# Antibody swaps against a bacterial translation elongation factor-like protein

Target, a bacterial translation elongation factor-like protein: MEIFLGKIKNFYAHIPAIIVELEENLKIGDKIVVKKKNGEERFKQVVESMEIERKKIQEAKAGSEVAILVIGKAKKDDLVYKIIE

Starting antibody Fv: VH: EVQLQESGPSLVKPSQTLSLTCSVTGDSTEAAAWSWIRKFPGNKLEYMGYIADIGRTGYHPSLKSRISITRDTSKNQHYLQLSSVTTEDTATYYCANYFLDYWGEGTLVTVSA VL: DIVLTQSPATLSVTPGDSVSLSCRASQSVDDELHWYQQKSHESPRLLIKYASILMSGIPSRFSGSGSGTDFTLSINSVETEDFGMYFCQQDNSEFLTFGGGTKLEIK

Folding the sequences together gives this model.
């Protein structure tokens, strides 16, 4: 089951990393999938690193703007989902 | 309030290894990744690479045979090593966060016989 | 590698003048183009992210525009504290690069 987390606001290609304003809670260890706007999957991963306002965190609540280290290329306006098994 | 400060020798001889330390202090000393950048005489900036707290590194292709970026999270420090230096490695070296919006003061390293 | 070409290399102006600095990318970087200021004896300072988003605390006389390959940093009514180097930077590929810089100096 996939729960929508938000759109990518920014992408830092050299790391890579994404910025997302969360619509749902997210924590280290959760699984996410990043999709193109058309629904095509780019990649899946476990969340291993998050920051709010340049501070590392373990948990983020809905409404937070978070930076997430990712394993693949993404773009602004891509869709991010939390995977619940 | 995050402060970054580079430290290390200001003079290095050709063929030696350049070694620098970045010390992070202030309110937010933990970040997901840290970067090294250098500025050559003539104002050319070069992104050298990063180290992420999850253990991932990324290096500029022109440097990857000579560069090592490591960290000691218990000391809030990360380190740059650049081996086999030449006079072309003379530059001001900066550490920064991976957003590149917090930079250290920079340290000039001169490579000269 | 994505090459960023800044022009002109030097701008000599009088305080109160308005200026535009150009940055051209060798291939599209979408809006992943950022602008930095570096004054003498200081570290680079991020002014504008994503081509046009002004960073907090940066005076409103600074603005950015462009997308794809052609980008402009504009300074309306240059003040004496604005003199120094200006760099563009892209992060659209795994190899982050900077432009060669534009020196803004007093006439």
């Amino acid at each position: 089951m996939e729960i929508f987390l938000g759109k990518i606001k920014n992408f830092y290609a050299h790391i890579p990393a994404i910025i997302v304003e969360l619509e749902e809670n997210l924590k280290i260890g959760d699984k996410i999938v990043v999709k193109k706007k058309n629904g095509e999957e780019r990649f899946k991963q476990v969340v291993e690193s998050m920051e709010i306002e340049r501070k590392k965190i373990q948990e983020a609540k809905a409404g937070s703007e978070v930076a997430i280290l990712v394993i693949g290329k993404a773009k602004k306006d891509d869709l991010v989902y939390k995977i619940i098994e | 309030e995050v402060q970054l400060q580079e430290s290390g020798p200001s003079l290095v001889k050709p063929s030696q290894t350049l070694s620098l330390t970045c010390s992070v202090t202030g309110d937010s000393t933990e970040a997901a990744a840290w970067s090294w950048i250098r500025k050559f005489p003539g104002n050319k900036l070069e992104y050298m690479g990063y180290i992420a707290d999850i253990g991932r590194t990324g290096y500029h292709p022109s440097l990857k045979s000579r560069i090592s970026i490591t960290r000691d999270t218990s000391k809030n420090q990360h380190y740059l090593q650049l081996s086999s230096v030449t006079t072309e490695d003379t530059a001001t070296y900066y550490c920064a966060n991976y957003f590149l919006d917090y930079w250290g003061e920079g340290t000039l390293v001169t490579v000269s016989a | 590698d994505i090459v960023l070409t800044q022009s002109p290399a030097t701008l000599s102006v009088t305080p109160g003048d308005s200026v535009s600095l150009s940055c051209r990318a060798s291939q599209s970087v979408d809006d992943e183009l950022h602008w930095y200021q570096q004054k003498s004896h200081e570290s680079p300072r991020l002014l504008i992210k994503y081509a046009s988003i002004l960073m907090s605390g940066i005076p409103s006389r600074f603005s950015g525009s462009g997308s794809g390959t052609d980008f402009t940093l504009s300074i309306n009514s240059v003040e004496t504290e604005d003199f120094g180097m200006y760099f563009c930077q892209q992060d659209n590929s795994e190899f982050l690069t900077f432009g060669g810089g534009t020196k803004l100096e007093i006439k």

The site includes the target stretch from Asn10 to Ile19, the hydrophobic Ala67 and Leu69, the acidic Glu51, and basic loop residues such as Arg54, Lys56 and Lys76. Every structure and binding outcome here is predicted rather than measured.

HC and LC mark the antibody's heavy and light chains, each numbered sequentially. Each design is compared with the template, the best design so far.

## The HC loops and the LC edge

Problem 1. If we make HC Y50R, do we lose predicted affinity?

Solution. Yes, predicted affinity falls sharply. In CDR-H2, HC Tyr50 lies against target Ile15 and hydrogen-bonds to its backbone. A flexible, charged arginine probably replaces that ring poorly, but the variant cannot be placed reliably, so its contacts are unknown.

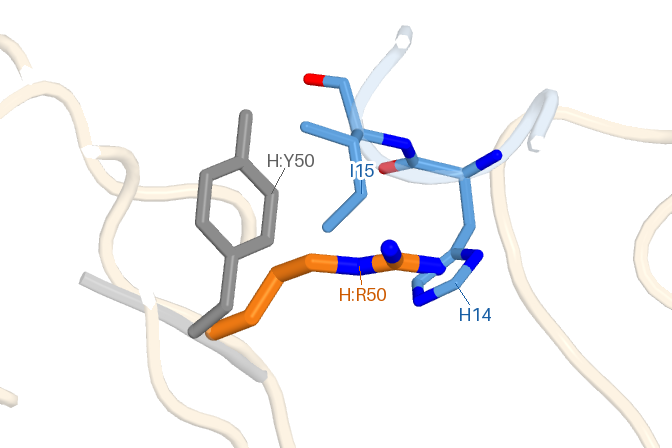
HC Y50R laid onto the template's pose, with the old side chain gray, the new one orange, and target His14 and Ile15 blue. In every panel, a dashed line is a polar contact in that particular model; only those that persist from model to model count as bonds in the text.

Problem 2. Is HC A32P bad news for predicted binding?

Solution. Yes, modelled binding suffers. In CDR-H1, both residues touch target Glu51 and Leu69, but only alanine makes a backbone hydrogen bond to Glu51. Proline has no amide hydrogen to donate, which likely explains the loss.

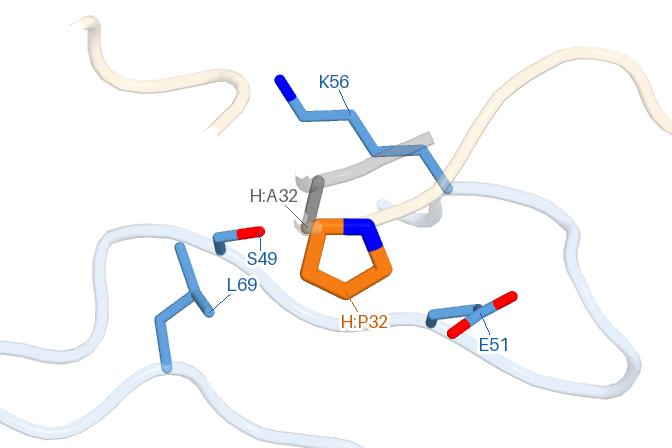
HC A32P near target Glu51 and Leu69.

Problem 3. Assume HC Y102T + LC Y50V is introduced. Is binding predicted to drop?

Solution. No, it is predicted to rise, and this design becomes the template. HC Tyr102 rests against target Arg54, whereas threonine finds no lasting partner. LC Tyr50 contacts target Asn10 and bonds to the Phe11 backbone, whereas valine only grazes Asn10 and Lys76. HC Tyr98 also loses its packing against target Glu51. These losses do not explain the gain, and neither swap can be credited alone.

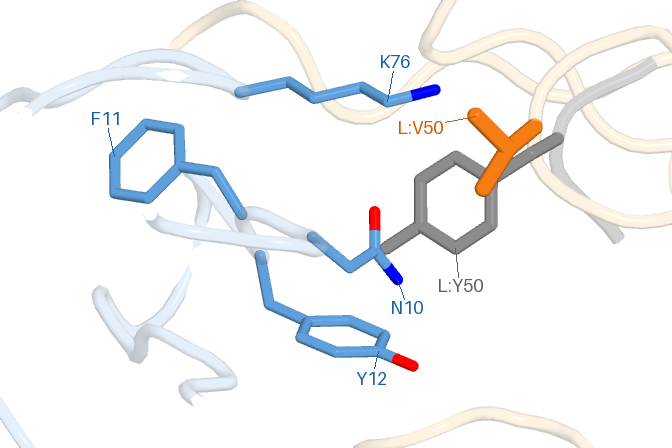
LC Y50V near target Asn10, Phe11 and Lys76.

Problem 4. If we make HC I54F, do we lose predicted affinity?

Solution. Yes, computed affinity falls. HC Ile54 touches target Glu48 and Leu69, while phenylalanine keeps only Glu48. HC Asp53 also stops leaning on target Lys56, and HC Arg56 loses its bond to the target Pro16 backbone, suggesting that the ring unsettles CDR-H2. HC Tyr98 regains its packing with target Glu51, without making up the difference.

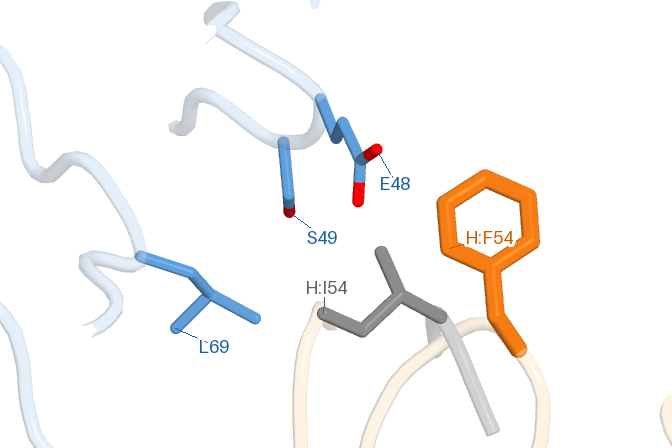
HC I54F beside target Glu48 and Leu69.

## Around target His14 and Ile15

Problem 5. Is LC L96V bad news for predicted binding?

Solution. Yes, predicted binding weakens. Both side chains reach target His14 from CDR-L3, but HC Tyr98 loses contact with target Ala17. The shorter valine may support the neighbouring loop less well.

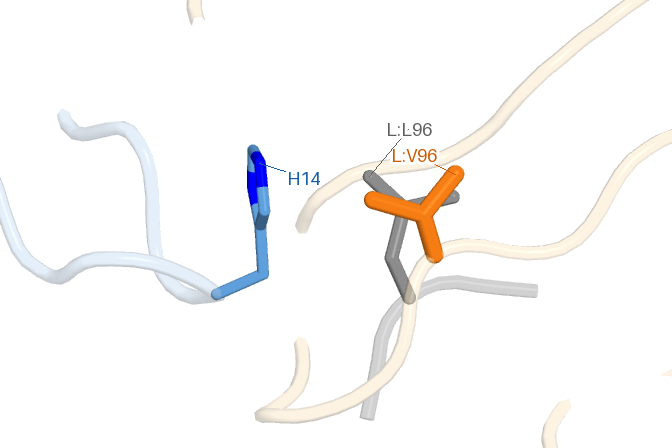
LC L96V beside target His14.

Problem 6. Assume HC Y50W is introduced. Is binding predicted to drop?

Solution. Yes, it is predicted to drop. Tryptophan still lies against target Ile15, but its hydrogen bond moves from the Ile15 backbone to that of His14. HC Arg56 also loses its bond to target Pro16. Taken with the arginine design, this suggests that tyrosine's size and hydroxyl placement both matter.

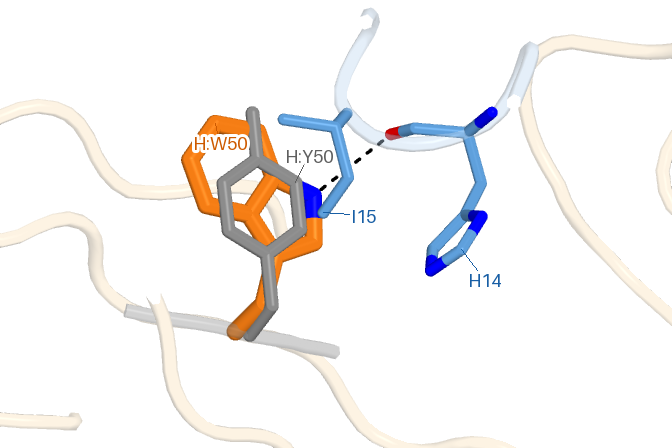
HC Y50W beside target His14 and Ile15.

Problem 7. If we make LC D91V, do we lose predicted affinity?

Solution. Yes, modelled affinity falls. In CDR-L3, LC Asp91 nestles against target Tyr12, Ala13 and His14, bonding to the Ala13 and His14 backbone and to the histidine side chain. Valine keeps only the Tyr12 contact, and framework HC Tyr47 loses its bond to target His14. A nonpolar side chain apparently cannot sustain this network.

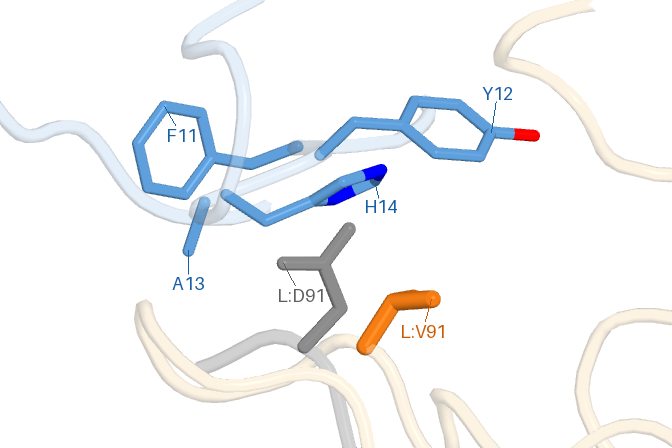
LC D91V near target Tyr12, Ala13 and His14.

## Target Glu51, Lys56 and Asn10

Problem 8. Is HC F99Y bad news for predicted binding?

Solution. No, good news: predicted binding rises, and the swap joins the template. In CDR-H3, HC Phe99 contacts target Tyr12 and Arg54. Tyrosine keeps both, adds Ala67 and Glu51, and hydrogen-bonds to Glu51. Meanwhile HC Tyr98 gives up its own Glu51 bond and gains target Leu69, and HC Glu30 leaves target Lys56. The hydroxyl probably helps by satisfying the carboxylate while the ring keeps its partners.

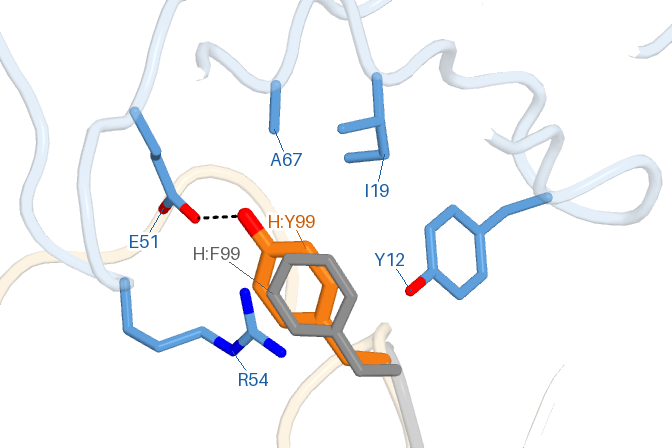
HC F99Y among target Tyr12, Glu51, Arg54 and Ala67.

Problem 9. Assume HC D53S is introduced. Is binding predicted to drop?

Solution. Yes, it is predicted to drop steeply. HC Asp53 sits against target Lys56 and forms a salt bridge that neutral serine cannot make. That loss is a plausible cause, though no trustworthy bound structure emerges for the variant.

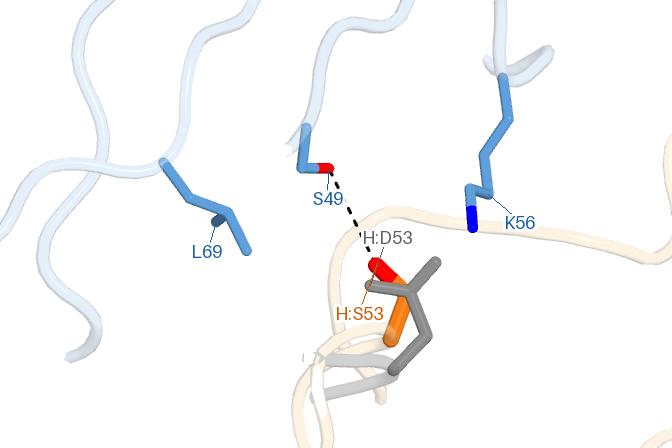
HC D53S near target Ser49 and Lys56.

Problem 10. If we make LC E32Q, do we lose predicted affinity?

Solution. No, we gain predicted affinity, and the template takes this swap. In CDR-L1, LC Glu32 bonds to the backbone of target Phe11. Glutamine instead rests against Phe11 and bonds to Asn10. Its amide can both donate and accept hydrogen bonds, which may suit these uncharged partners better.

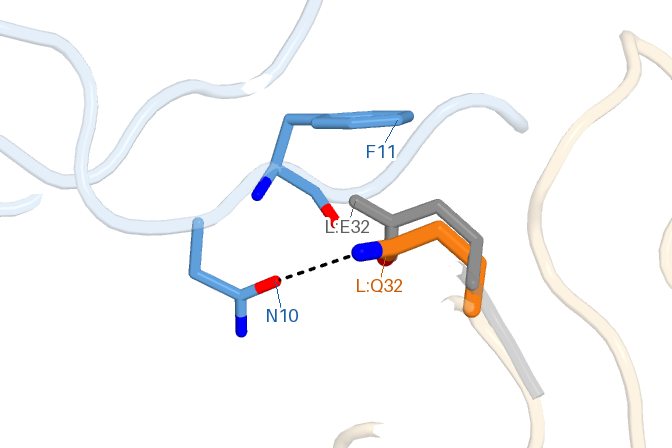
LC E32Q beside target Asn10 and Phe11.

Problem 11. On this template, is HC D53S bad news for predicted binding?

Solution. Yes, computed binding suffers. HC Asp53 now bonds to target Ser49 as well as pairing with Lys56. Serine offers only a hydrogen bond to Lys56, apparently a weak substitute for the charge.

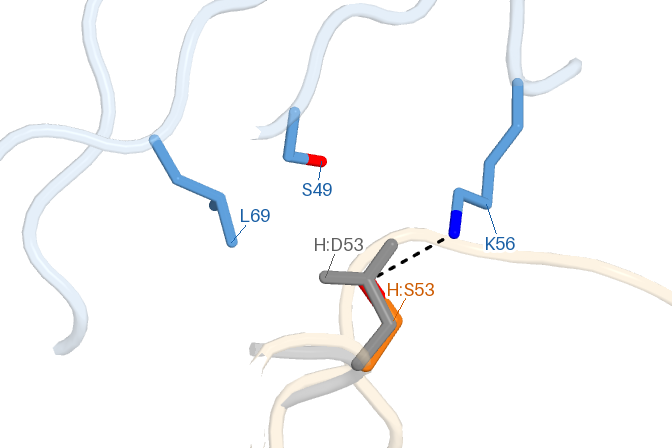
HC D53S with target Ser49, Lys56 and Leu69.

Problem 12. Assume HC A32F + HC Y99F is introduced. Is binding predicted to drop?

Solution. Yes, a drop is predicted. HC Phe32 keeps alanine's contacts and adds target Ala17, Met50 and Ala67, while HC Phe99 loses Glu51 and Ala67. HC Tyr98 trades target Ala17 and Leu69 for a bond to Glu51, and HC Ile54 leaves target Glu48. Undoing the swap from Problem 8 probably contributes, so the effect of HC Phe32 itself remains unresolved.

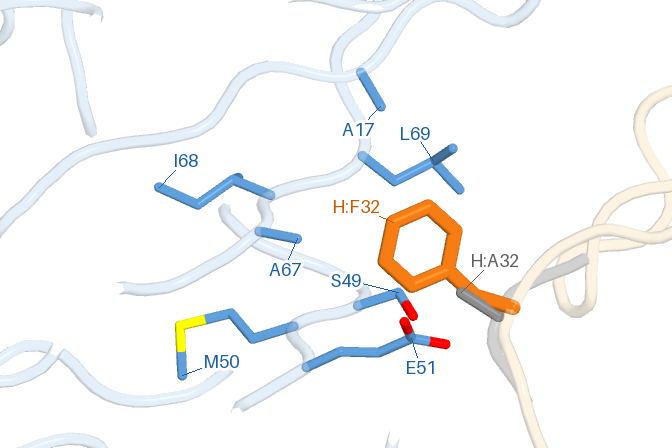
HC A32F among target Ala17, Met50, Glu51, Ala67 and Leu69.

## The CDR3 loops and the basic rim

Problem 13. If we make LC D31N + LC D91G, do we lose predicted affinity?

Solution. Yes, predicted affinity falls sharply. The salt bridge from LC Asp31 to target Lys76 fades to a faint contact. LC Gly91 merely brushes target Ala13, abandoning aspartate's hydrogen bonds. The HC Tyr47 bond to target His14 and the LC Asp30 bridge to target Lys75 also disappear. Either missing carboxylate could contribute.

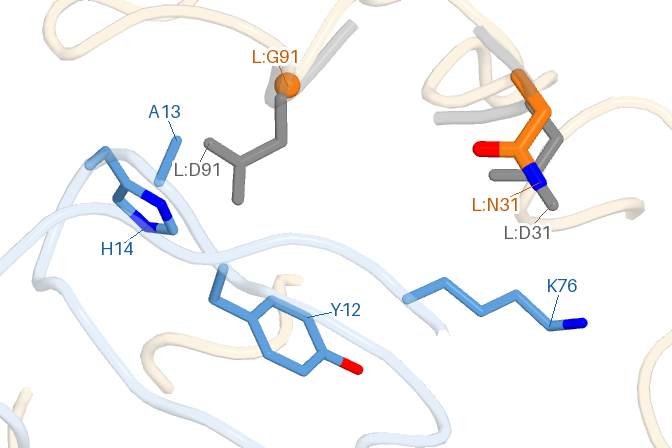
LC D31N + LC D91G near target Ala13, His14 and Lys76.

Problem 14. Is HC Y99K bad news for predicted binding?

Solution. Yes, modelled binding suffers badly. Lysine keeps target Tyr12 but loses Glu51, Arg54 and Ala67, and HC Tyr98 slips off target Ala17 and Leu69. New CDR-H1 contacts with target Arg54 and Lys56 do not compensate. This position seems to need a ring, and Arg54 may repel a positive charge.

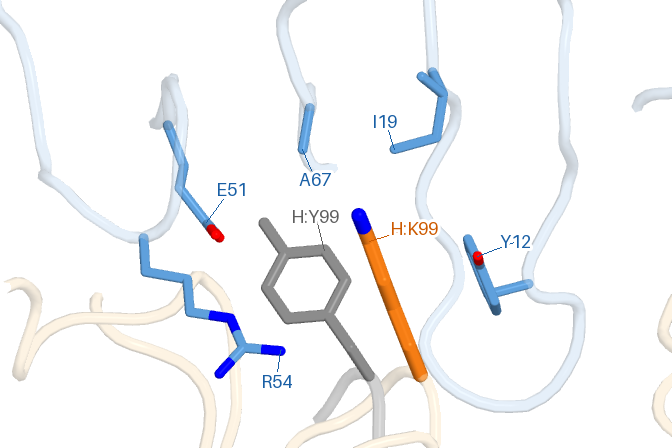
HC Y99K among target Tyr12, Glu51, Arg54 and Ala67.

Problem 15. Assume LC N92Q is introduced. Is binding predicted to drop?

Solution. No, it is predicted to stay about level, and the template is unchanged. Both amides only skim target Phe11, Ala13 and Lys73. Glutamine also grazes target Lys75, which loses its salt bridge to LC Asp30. Such light contact may explain the tolerance.

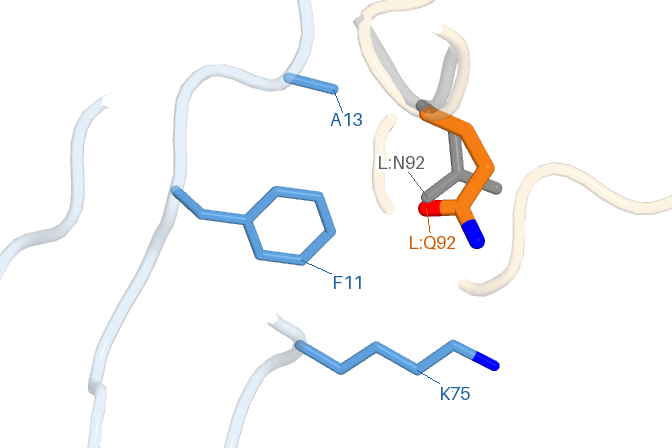
LC N92Q near target Phe11, Ala13 and Lys75.

Problem 16. If we make HC D27A + LC D91N, do we lose predicted affinity?

Solution. Yes, computed affinity falls steeply. The HC swap removes only a glancing contact with target Lys55. LC Asn91 replaces aspartate's network with just a backbone-to-backbone bond to target Ala13, and HC Tyr47 again loses its bond to target His14. The LC swap is the likelier cause, although this design does not isolate it.

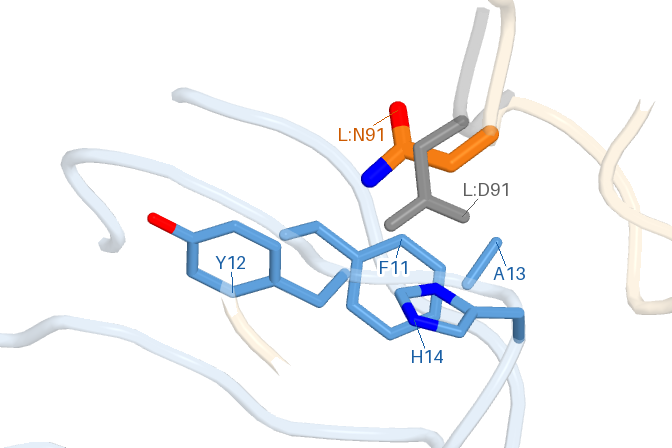
LC D91N near target Tyr12, Ala13 and His14.

## The whole interface

The best design comes from Problem 10. It carries HC F99Y + HC Y102T + LC E32Q + LC Y50V and is predicted to bind far better than the start.

Final sequence: VH: EVQLQESGPSLVKPSQTLSLTCSVTGDSTEAAAWSWIRKFPGNKLEYMGYIADIGRTGYHPSLKSRISITRDTSKNQHYLQLSSVTTEDTATYYCANYYLDTWGEGTLVTVSA VL: DIVLTQSPATLSVTPGDSVSLSCRASQSVDDQLHWYQQKSHESPRLLIKVASILMSGIPSRFSGSGSGTDFTLSINSVETEDFGMYFCQQDNSEFLTFGGGTKLEIK

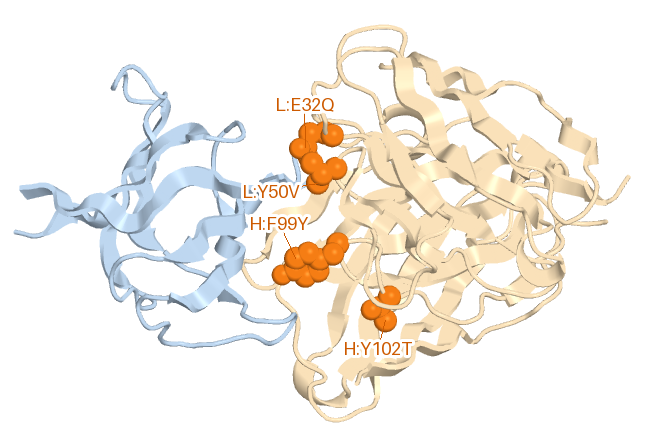
The final complex, with the target pale blue, the antibody pale orange, and the changed side chains as orange spheres.

The predictions favor aspartate at LC 91 for target Ala13 and His14, and at HC 53 for target Lys56. They favor tyrosine at HC 50 against target Ile15 and at HC 99 among target Tyr12, Glu51 and Arg54, where ring and hydroxyl both find partners. Around these, they prefer glutamine at LC 32, isoleucine at HC 54, leucine at LC 96, and a backbone amide free to bond at HC 32. HC Thr102 and LC Val50 are supported only as a pair.

The predictions argue against neutralizing either key aspartate, replacing either key tyrosine with a basic residue, or putting proline at HC 32. They also disfavor larger rings at HC 50 or HC 54 and a shorter side chain at LC 96.